Mutational analysis of a nanobody designed against a Jonquetella DUF501 protein

The target was a DUF501 domain-containing protein from Jonquetella.

Target sequence: MRGPFLGGRSVGSACRRIVEGQMASRRFNERALIGVGSYCSWGYPQVIVCRPLVGARPFPTSFWLTCPWLVKQCGCLESAGGVGQLEAFLADRGAQWRDYQRRYAAFRLSLLLPHQEAFLRRFCRPLWISIAKRGVGGLRTTELPSVKCLHLQVGAWLGMGEHPAQSWLSDSIGPIDCPDRACSRFEENVF

Starting nanobody (VHH), numbered sequentially: QVQLVETGGGLVQAGGSLRLSCATSGFIDNINTSGWYRQAPGKERELVASIAKVGSTTYADSVKGRFTISRDNAKNTISLEMNSLKPDDTAVYYCNIITAYFEPTLNWGQGTQVTVSS

In silico complex, binder last:
Amino acid sequence: MRGPFLGGRSVGSACRRIVEGQMASRRFNERALIGVGSYCSWGYPQVIVCRPLVGARPFPTSFWLTCPWLVKQCGCLESAGGVGQLEAFLADRGAQWRDYQRRYAAFRLSLLLPHQEAFLRRFCRPLWISIAKRGVGGLRTTELPSVKCLHLQVGAWLGMGEHPAQSWLSDSIGPIDCPDRACSRFEENVF
Amino acid sequence: QVQLVETGGGLVQAGGSLRLSCATSGFIDNINTSGWYRQAPGKERELVASIAKVGSTTYADSVKGRFTISRDNAKNTISLEMNSLKPDDTAVYYCNIITAYFEPTLNWGQGTQVTVSS
Repeated sequence: MRGPFLGGRSVGSACRRIVEGQMASRRFNERALIGVGSYCSWGYPQVIVCRPLVGARPFPTSFWLTCPWLVKQCGCLESAGGVGQLEAFLADRGAQWRDYQRRYAAFRLSLLLPHQEAFLRRFCRPLWISIAKRGVGGLRTTELPSVKCLHLQVGAWLGMGEHPAQSWLSDSIGPIDCPDRACSRFEENVF
Repeated sequence: QVQLVETGGGLVQAGGSLRLSCATSGFIDNINTSGWYRQAPGKERELVASIAKVGSTTYADSVKGRFTISRDNAKNTISLEMNSLKPDDTAVYYCNIITAYFEPTLNWGQGTQVTVSS
């Protein structure tokens, strides 16, 4: 039985097909997909787990939001000023925010195999720093609260199972499952 | 493989209450999503209620306001409190747990019969 941090991780073909459909309108390197961080109530991927490295390139977003309905809800909230509201909510939670960034970076680092880590530390120091020392959205773990987009924060929240702003996220997003099982459209071939 | 055990089913009169419980046969890492489903004779299995890792809940329209799902992470149990039961709620109820980030497992219990008499 494989644990979440053992080598040889893979995602089955059915899961990949769903994620490919969910991500069809966005740039996404499918080779980054190694797991599912959250499933919706319908049983479809909601947040995926991504490799820290795809080839020689860093992929700093460990939890990527893929549910099309949640992506839309995040976009609507951003258009209503949600990024600034979240930053305001976090303004007096700097210590919790910094600790969360460190925990996110630690999770991303745990996805490396030991020989990948050794290679990065020895031969690719800037890349190692990016993977080991940066949190959600690439922010340094010592920086003051800054939010690039709500998609990243919701992805981290659902993937990690917690967030320093989880009460605000829960209240602002509301339901986290679509009402209509929309991802079923990615299960079937079109005739 | 994780084994799930549903308990709490039975015969109850309309308007009554039951509390279903689902326990695991061992420790489960990384419970992601948990839920209750039901299947009436001649019908397809349908979602009744689910609870996400972050605690968000979802209910079928037919049970909203009458049923409550909850999870006790320390005991690895999922419960369904069913109130104001109707004959249409008669079914076998199954719990379901999706686990693990990297090799997700969809596990079903054996089911527990709920029968609501008029």

All structures and binding outcomes were computed, and none was measured.

The first variant was N32F/S50Q. Binder N32, in CDR1, lay against target S38 and Y39 and hydrogen-bonded to the Y39 backbone, while S50, in CDR2, grazed target S41. With the starting design as the reference, predicted affinity decreased sharply. No reliable pose was obtained. Phenylalanine cannot make the side-chain hydrogen bonds of asparagine, a possible cause, but the two mutations were not separated.

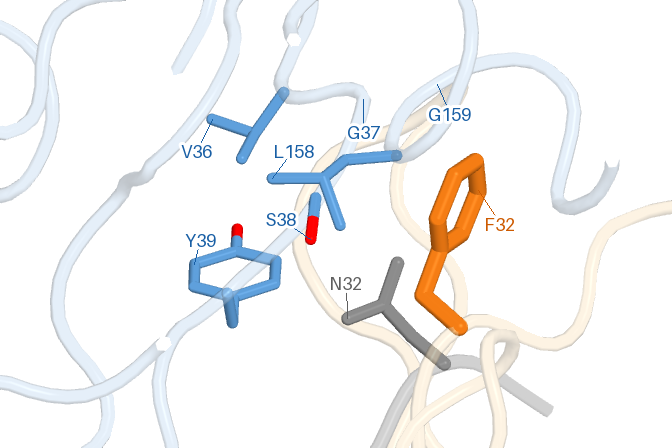
N32F near target G37, S38 and Y39, with the old side chain in gray, the new one in orange and target residues in blue. Each close-up shows one of several predicted models, with close polar atoms joined by dashes; the text counts only contacts that most of the models share.

In S50N/S56D/I98V/Y101F, S50 changed alongside S56 in CDR2, which rested on target I176, and two CDR3 residues. I98 touched target Y39, and Y101 touched target P4 and shared a backbone hydrogen bond with V36. Engineered into the reference, these mutations loosened predicted binding. The complex could not be modelled with confidence, so contacts offered no explanation.

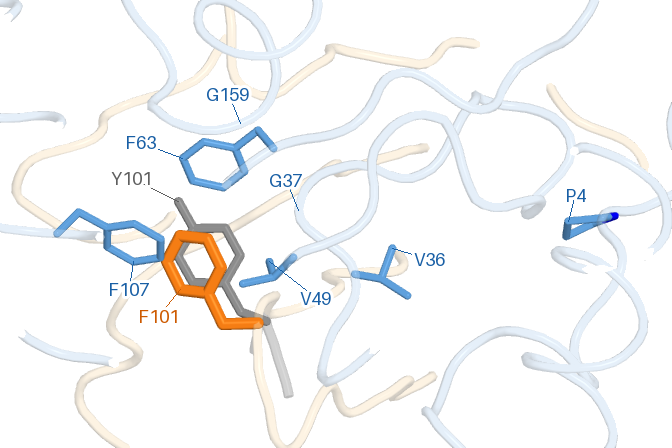
Y101F with target P4, V36, G37 and F63.

S56G/T58I/Y101D/F102W altered binder S56 and Y101, along with T58 in CDR2, which hydrogen-bonded to target D177, and F102 in CDR3, which contacted target P4 and R9. Taken together, the mutations appeared to disfavor binding strongly in the prediction. The binder's placement was uncertain. Losing the T58 hydroxyl and exchanging the Y101 ring for a charge were both plausible costs.

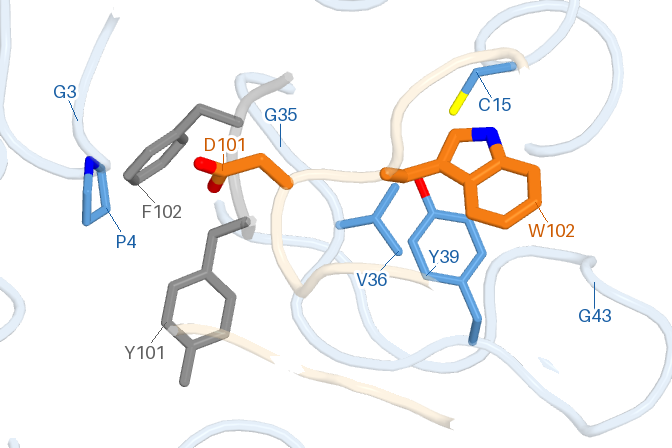
F102W and Y101D, overlaid on the reference pose, near target P4, V36 and Y39.

P104A replaced a CDR3 proline that leaned on target Y39. Its predicted effect on binding was neutral, and the reference was kept. Alanine still touched Y39, although binder F102 lost contact with target P4. A small nonpolar side chain apparently sufficed here.

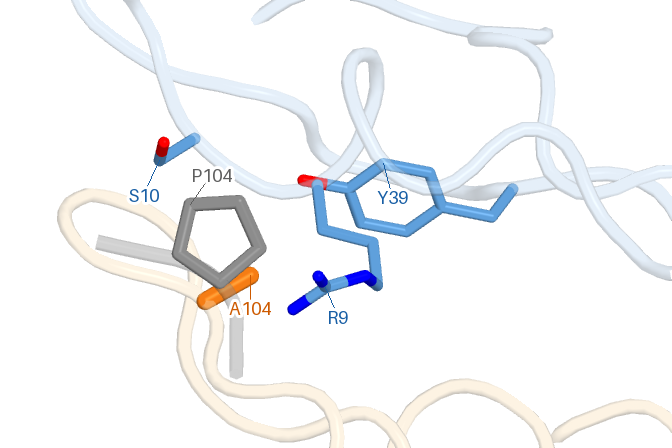
P104A with target R9, S10 and Y39.

A52K/P104D put charges at that same proline and at A52 in CDR2, which only brushed target I176. The variant seemed, in the model, to bind far less strongly than the reference. It had no dependable pose. Lysine may have been too large for the alanine site, or aspartate ill suited to the target's Y39 ring.

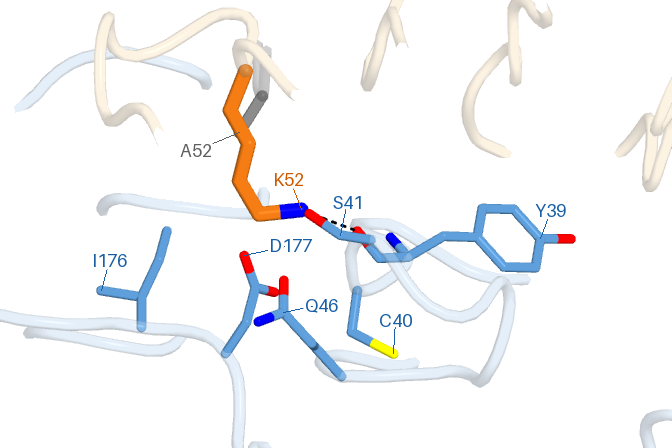
A52K with target C40, S41, I176 and D177.

T33F/F102Y changed T33 in CDR1, which hydrogen-bonded to the target Y39 backbone, and added a hydroxyl to the F102 ring beside target P4 and R9. Computed affinity fell steeply relative to the reference. No convincing complex emerged, leaving it unclear whether the bulkier, nonpolar residue 33 or the more polar ring was responsible.

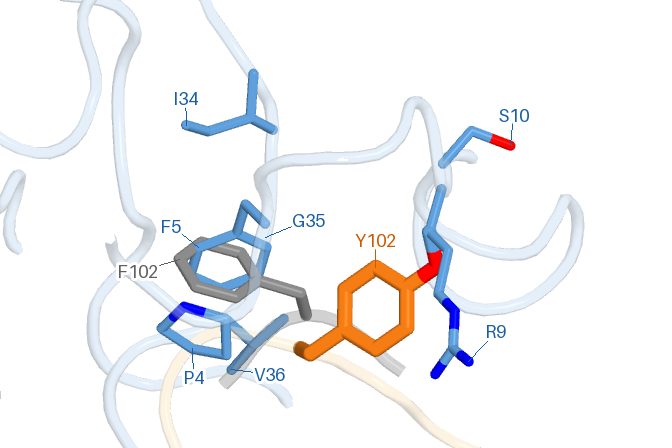
F102Y with target P4, F5, R9 and S10.

T33E/F102Y paired the same tyrosine with an acid in place of the threonine that bonded to target Y39. Introduced into the reference, the pair greatly loosened predicted binding. The pose was again unresolved. Because this variant and the previous one shared F102Y, neither showed the separate effect of position 33.

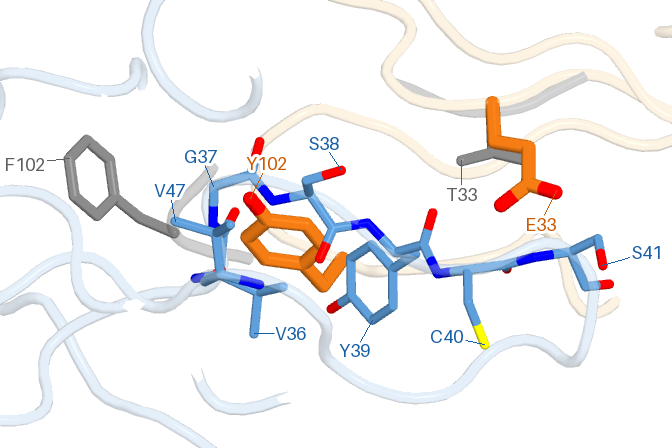
F102Y and T33E, overlaid on the reference pose, near target V36, Y39 and S41.

T58N/A100R/F102L/E103D changed the binder's hydrogen-bond partner for target D177, the ring touching P4 and R9, and two CDR3 residues, A100 and E103, that lacked persistent contacts. As a set, the mutations appeared highly unfavorable to modelled binding. Without a trustworthy structure, the loss could not be traced to any one of them.

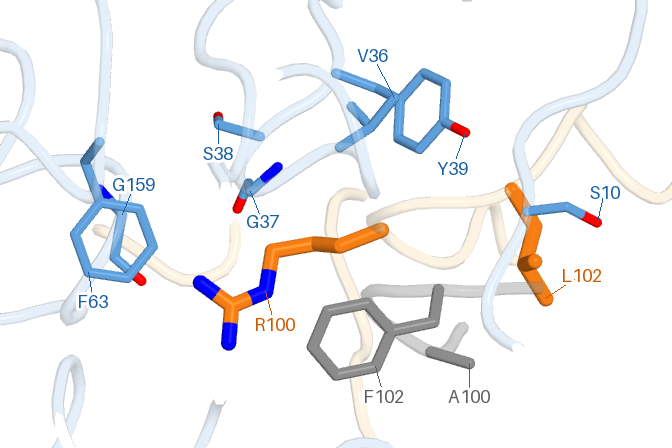
F102L and A100R, overlaid on the reference pose, near target S10, V36 and Y39.

T33N/S56D/Y101F/F102Y altered the binder residues that met target Y39 and I176, and swapped the two CDR3 aromatics beside P4. The predicted effect was strongly unfavorable. No binding mode was established. All three variants carrying F102Y had fared poorly, which cast suspicion on the tyrosine, although each had also replaced T33.

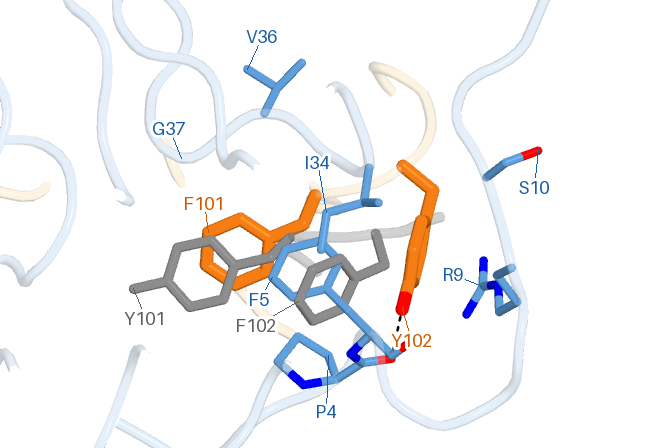
F102Y and Y101F with target P4, F5, R9 and V36.

S56Q/E103D lengthened the binder serine resting on target I176 and shortened a CDR3 acid with no lasting contact. The variant was predicted to bind more strongly than the reference, and it became the new reference. Q56 hydrogen-bonded to the backbone of target G174 and I176 and lay along P175 and I176. D103 touched target V11 and bonded to the G12 backbone. Binder F102 gained a backbone hydrogen bond to target Y39, while T33 and I98 lost their respective bond and packing there. Glutamine's reach and amide group probably suited the 174–176 loop, but either mutation could have produced the gain.

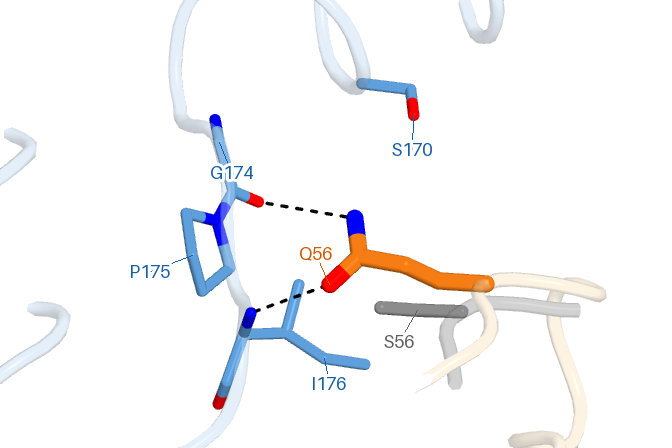
S56Q with target G174, P175 and I176.

F102E replaced a binder ring that now contacted target F5, R9 and S10, at a position with a backbone hydrogen bond to Y39. Predicted affinity decreased relative to the reference. E102 kept that bond and formed a salt bridge with R9, but lost the ring's packing. Binder T33 and I98 regained target Y39 and Y101 reached G37, whereas D103 left V11 and G12. The charge pair apparently did not repay the loss of nonpolar contact.

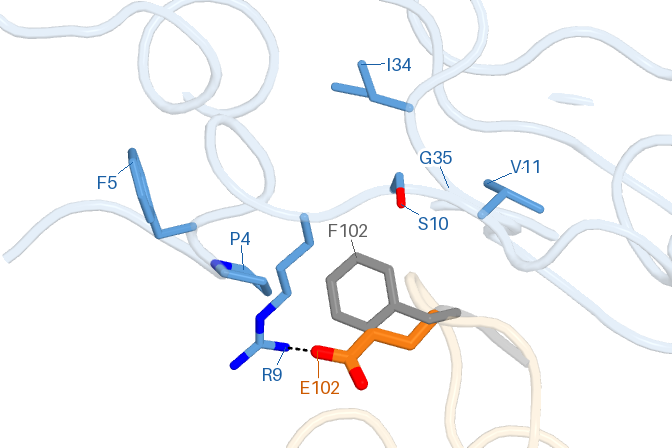
F102E with target F5, R9 and S10.

T33R replaced a CDR1 threonine that by then made only marginal contact with target Y39. Engineered into the reference, it tightened predicted binding and was carried forward. The pose shifted, and R33 hydrogen-bonded to the backbone of target Y39 and C40, lay against Y39, C40 and S41, and formed a salt bridge with D177. Binder T58 gained contact with S41 and I98 with Y39, while Y101 left P4 and F102 left F5 and S10. Arginine probably helped because its length and positive charge let it engage both the target strand and D177, a combination that phenylalanine, glutamate and asparagine lacked.

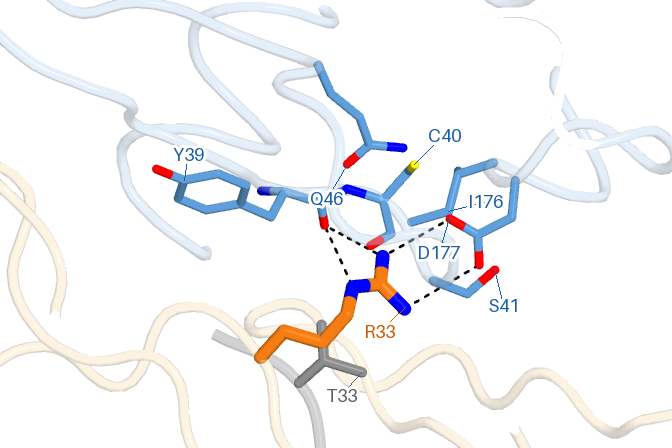
T33R with target Y39, C40, S41 and D177.

N32D/K53R/T57I/I98R spanned all three CDRs. Binder N32 hydrogen-bonded to the backbone of target V36, G37 and Y39 and touched S38 and Y39. K53 bonded to the G37 and G159 backbone and touched G161, I98 rested on Y39, and T57 had no stable contact. Taken together, the mutations appeared to favor binding in the model, and the variant became the reference. R53 added a hydrogen bond to the target L158 backbone, and R98 reached G43 as well as Y39. D32 kept only the S38 contact and the Y39 bond, and I57 remained unengaged. Binder F102 gained target F107, while Y101 lost V49. Arginine's multiple donors plausibly suited the carbonyls around position 53, although no mutation was tested alone.

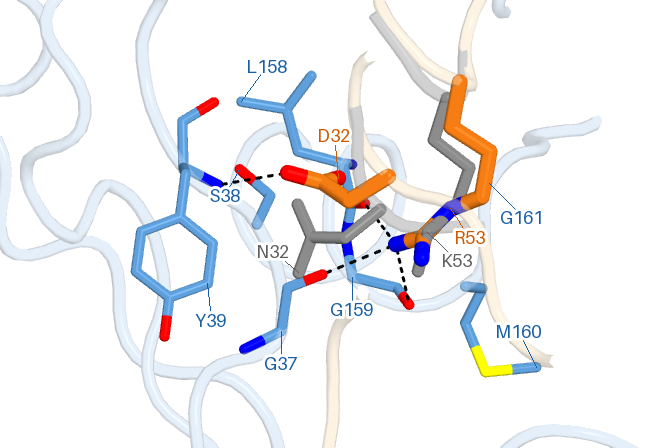
K53R and N32D with target G37, Y39, L158 and G159.

S50N/A52W/R53F/F102K changed two binder residues at the fringes of target S41 and I176, the arginine bonded to G37, L158 and G159, and F102, now nestled among target P4, F5, I34, V49, F107 and L111. The computed effect was very unfavorable. No credible pose was found. Removing the arginine's donors and putting a charge into a hydrophobic pocket were both likely penalties.

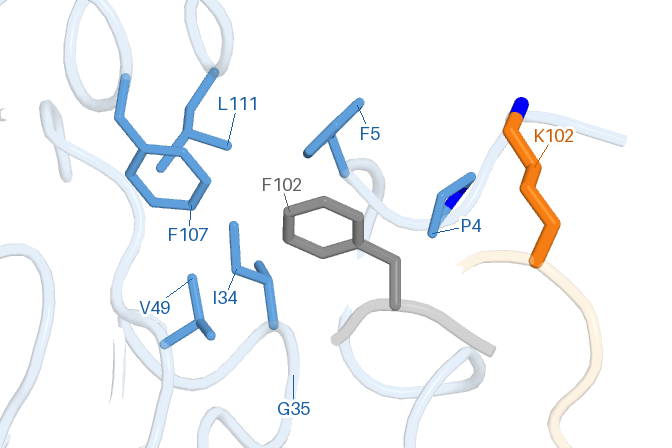
F102K, overlaid on the reference pose, near target F5, I34, V49, F107 and L111.

R33L/S50N/R98Y/Y101R replaced the binder's salt-bridge partner for target D177, the serine near S41, and the arginine on Y39 and G43. It also changed Y101, which touched target G37 and F63 and hydrogen-bonded to the V36 and G159 backbone. The variant seemed to bind much less strongly than the reference in the prediction. Its position on the target was indeterminate. Leucine could not preserve the salt bridge, but that was only one of several possible causes.

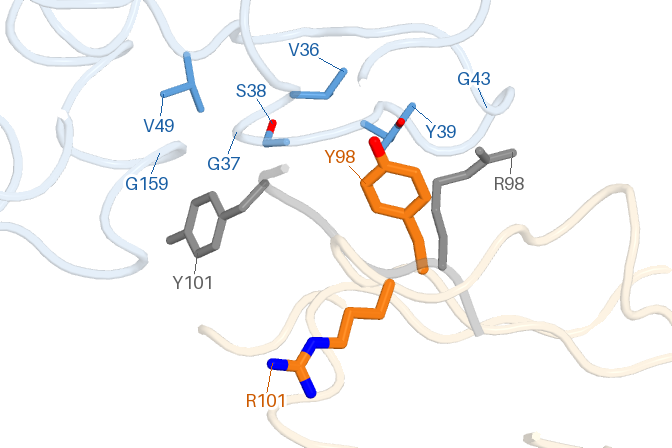
Y101R and R98Y, overlaid on the reference pose, near target V36, Y39, G43 and G159.

Q56N/F102G shortened the binder amide bonded to target G174 and I176 and removed the ring from the hydrophobic pocket. Expected affinity decreased against the reference. N56 kept the G174 bond and still touched I176, but lost the I176 bond and the P175 contact. G102 made only a backbone hydrogen bond with target V36. New contacts from binder T58 to D177 and from Y101 to P4 evidently did not compensate. Shorter reach, an emptied pocket, or both could explain the decline.

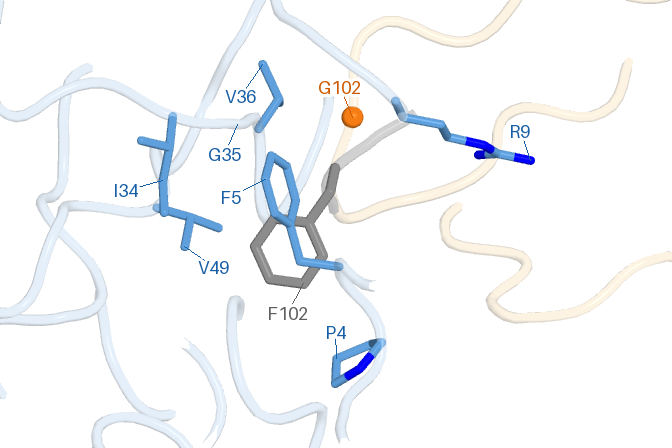
F102G with target P4, F5, I34 and V49.

V54H/T58Q changed a CDR2 valine seated on target W157, L158 and G161, and the threonine that touched S41 and hydrogen-bonded to D177. Built into the reference, the pair markedly loosened modelled binding. H54 retained W157 and L158 but exchanged G161 for I176, and Q58 bonded to S41 instead of D177. Binder F102 gained target R9 and lost F107. A larger, polar residue on the hydrophobic helix patch and the lost D177 bond may each have contributed.

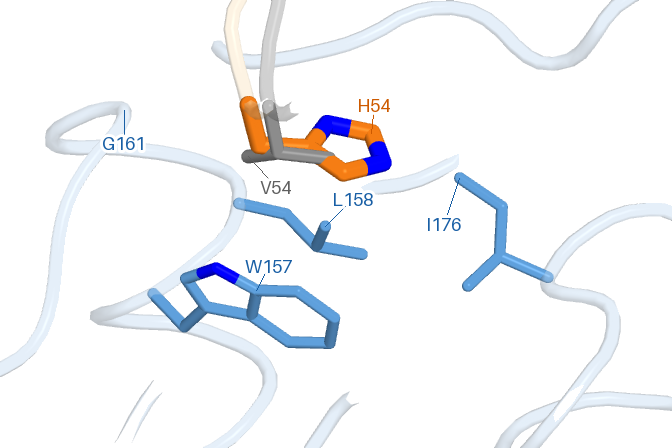
V54H with target W157, L158, G161 and I176.

R33Y/T58D/Y101L/F102K replaced both binder partners of target D177, the tyrosine beside G37 and F63, and the pocket-filling phenylalanine. Collectively, the mutations appeared strongly detrimental to predicted binding. No pose could be assigned with confidence. Losing the arginine while placing an acid near D177 could have turned attraction into repulsion, and lysine was probably a poor match for the pocket.

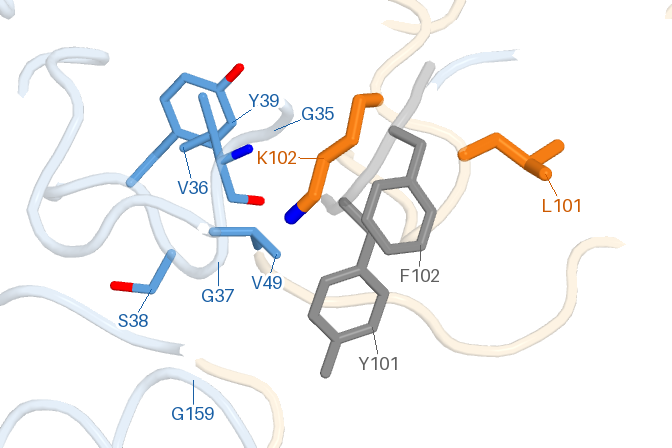
F102K and Y101L, overlaid on the reference pose, near target V36, G37, V49 and G159.

The best design overall was N32D/T33R/K53R/S56Q/T57I/I98R/E103D. It was predicted to bind far better than the starting nanobody, with a confidently modelled interface.

Final sequence: QVQLVETGGGLVQAGGSLRLSCATSGFIDNIDRSGWYRQAPGKERELVASIARVGQITYADSVKGRFTISRDNAKNTISLEMNSLKPDDTAVYYCNIRTAYFDPTLNWGQGTQVTVSS

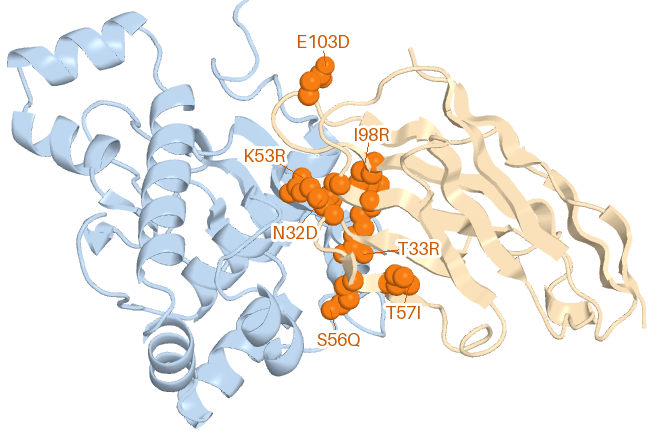
The final complex, with the target in pale blue, the binder in pale orange and side chains differing from the start as orange spheres.

The predictions favored a binder that hydrogen-bonded to the target's backbone while covering two hydrophobic sites. Binder R33 had the clearest support, as a long cationic side chain linking the target's Y39 backbone to D177, where the small hydroxyl residue T58 also bonded. The preferred design placed arginine at 53 against the G37, L158 and G159 backbone, and glutamine at 56 along the 174–176 loop, although both arrived with other mutations. Binder D32, R98 and P104 gathered around target Y39, with alanine tolerated at 104, and framework Y37 bonded to the target S41 backbone.

For nonpolar packing, the predictions favored phenylalanine at binder position 102, in the pocket of target P4, F5, I34, V49, F107 and L111. They also supported keeping Y101 beside target V36, G37 and F63, and the compact V54 on W157 and L158. Every variant replacing F102 fared worse, and the single mutation F102E argued directly against an acid there, even with a salt bridge. On weaker evidence from combined mutations, the predictions also disfavored uncharged or acidic replacements at 33, larger residues at 50, 52 and 54, and any change to T58 or Y101.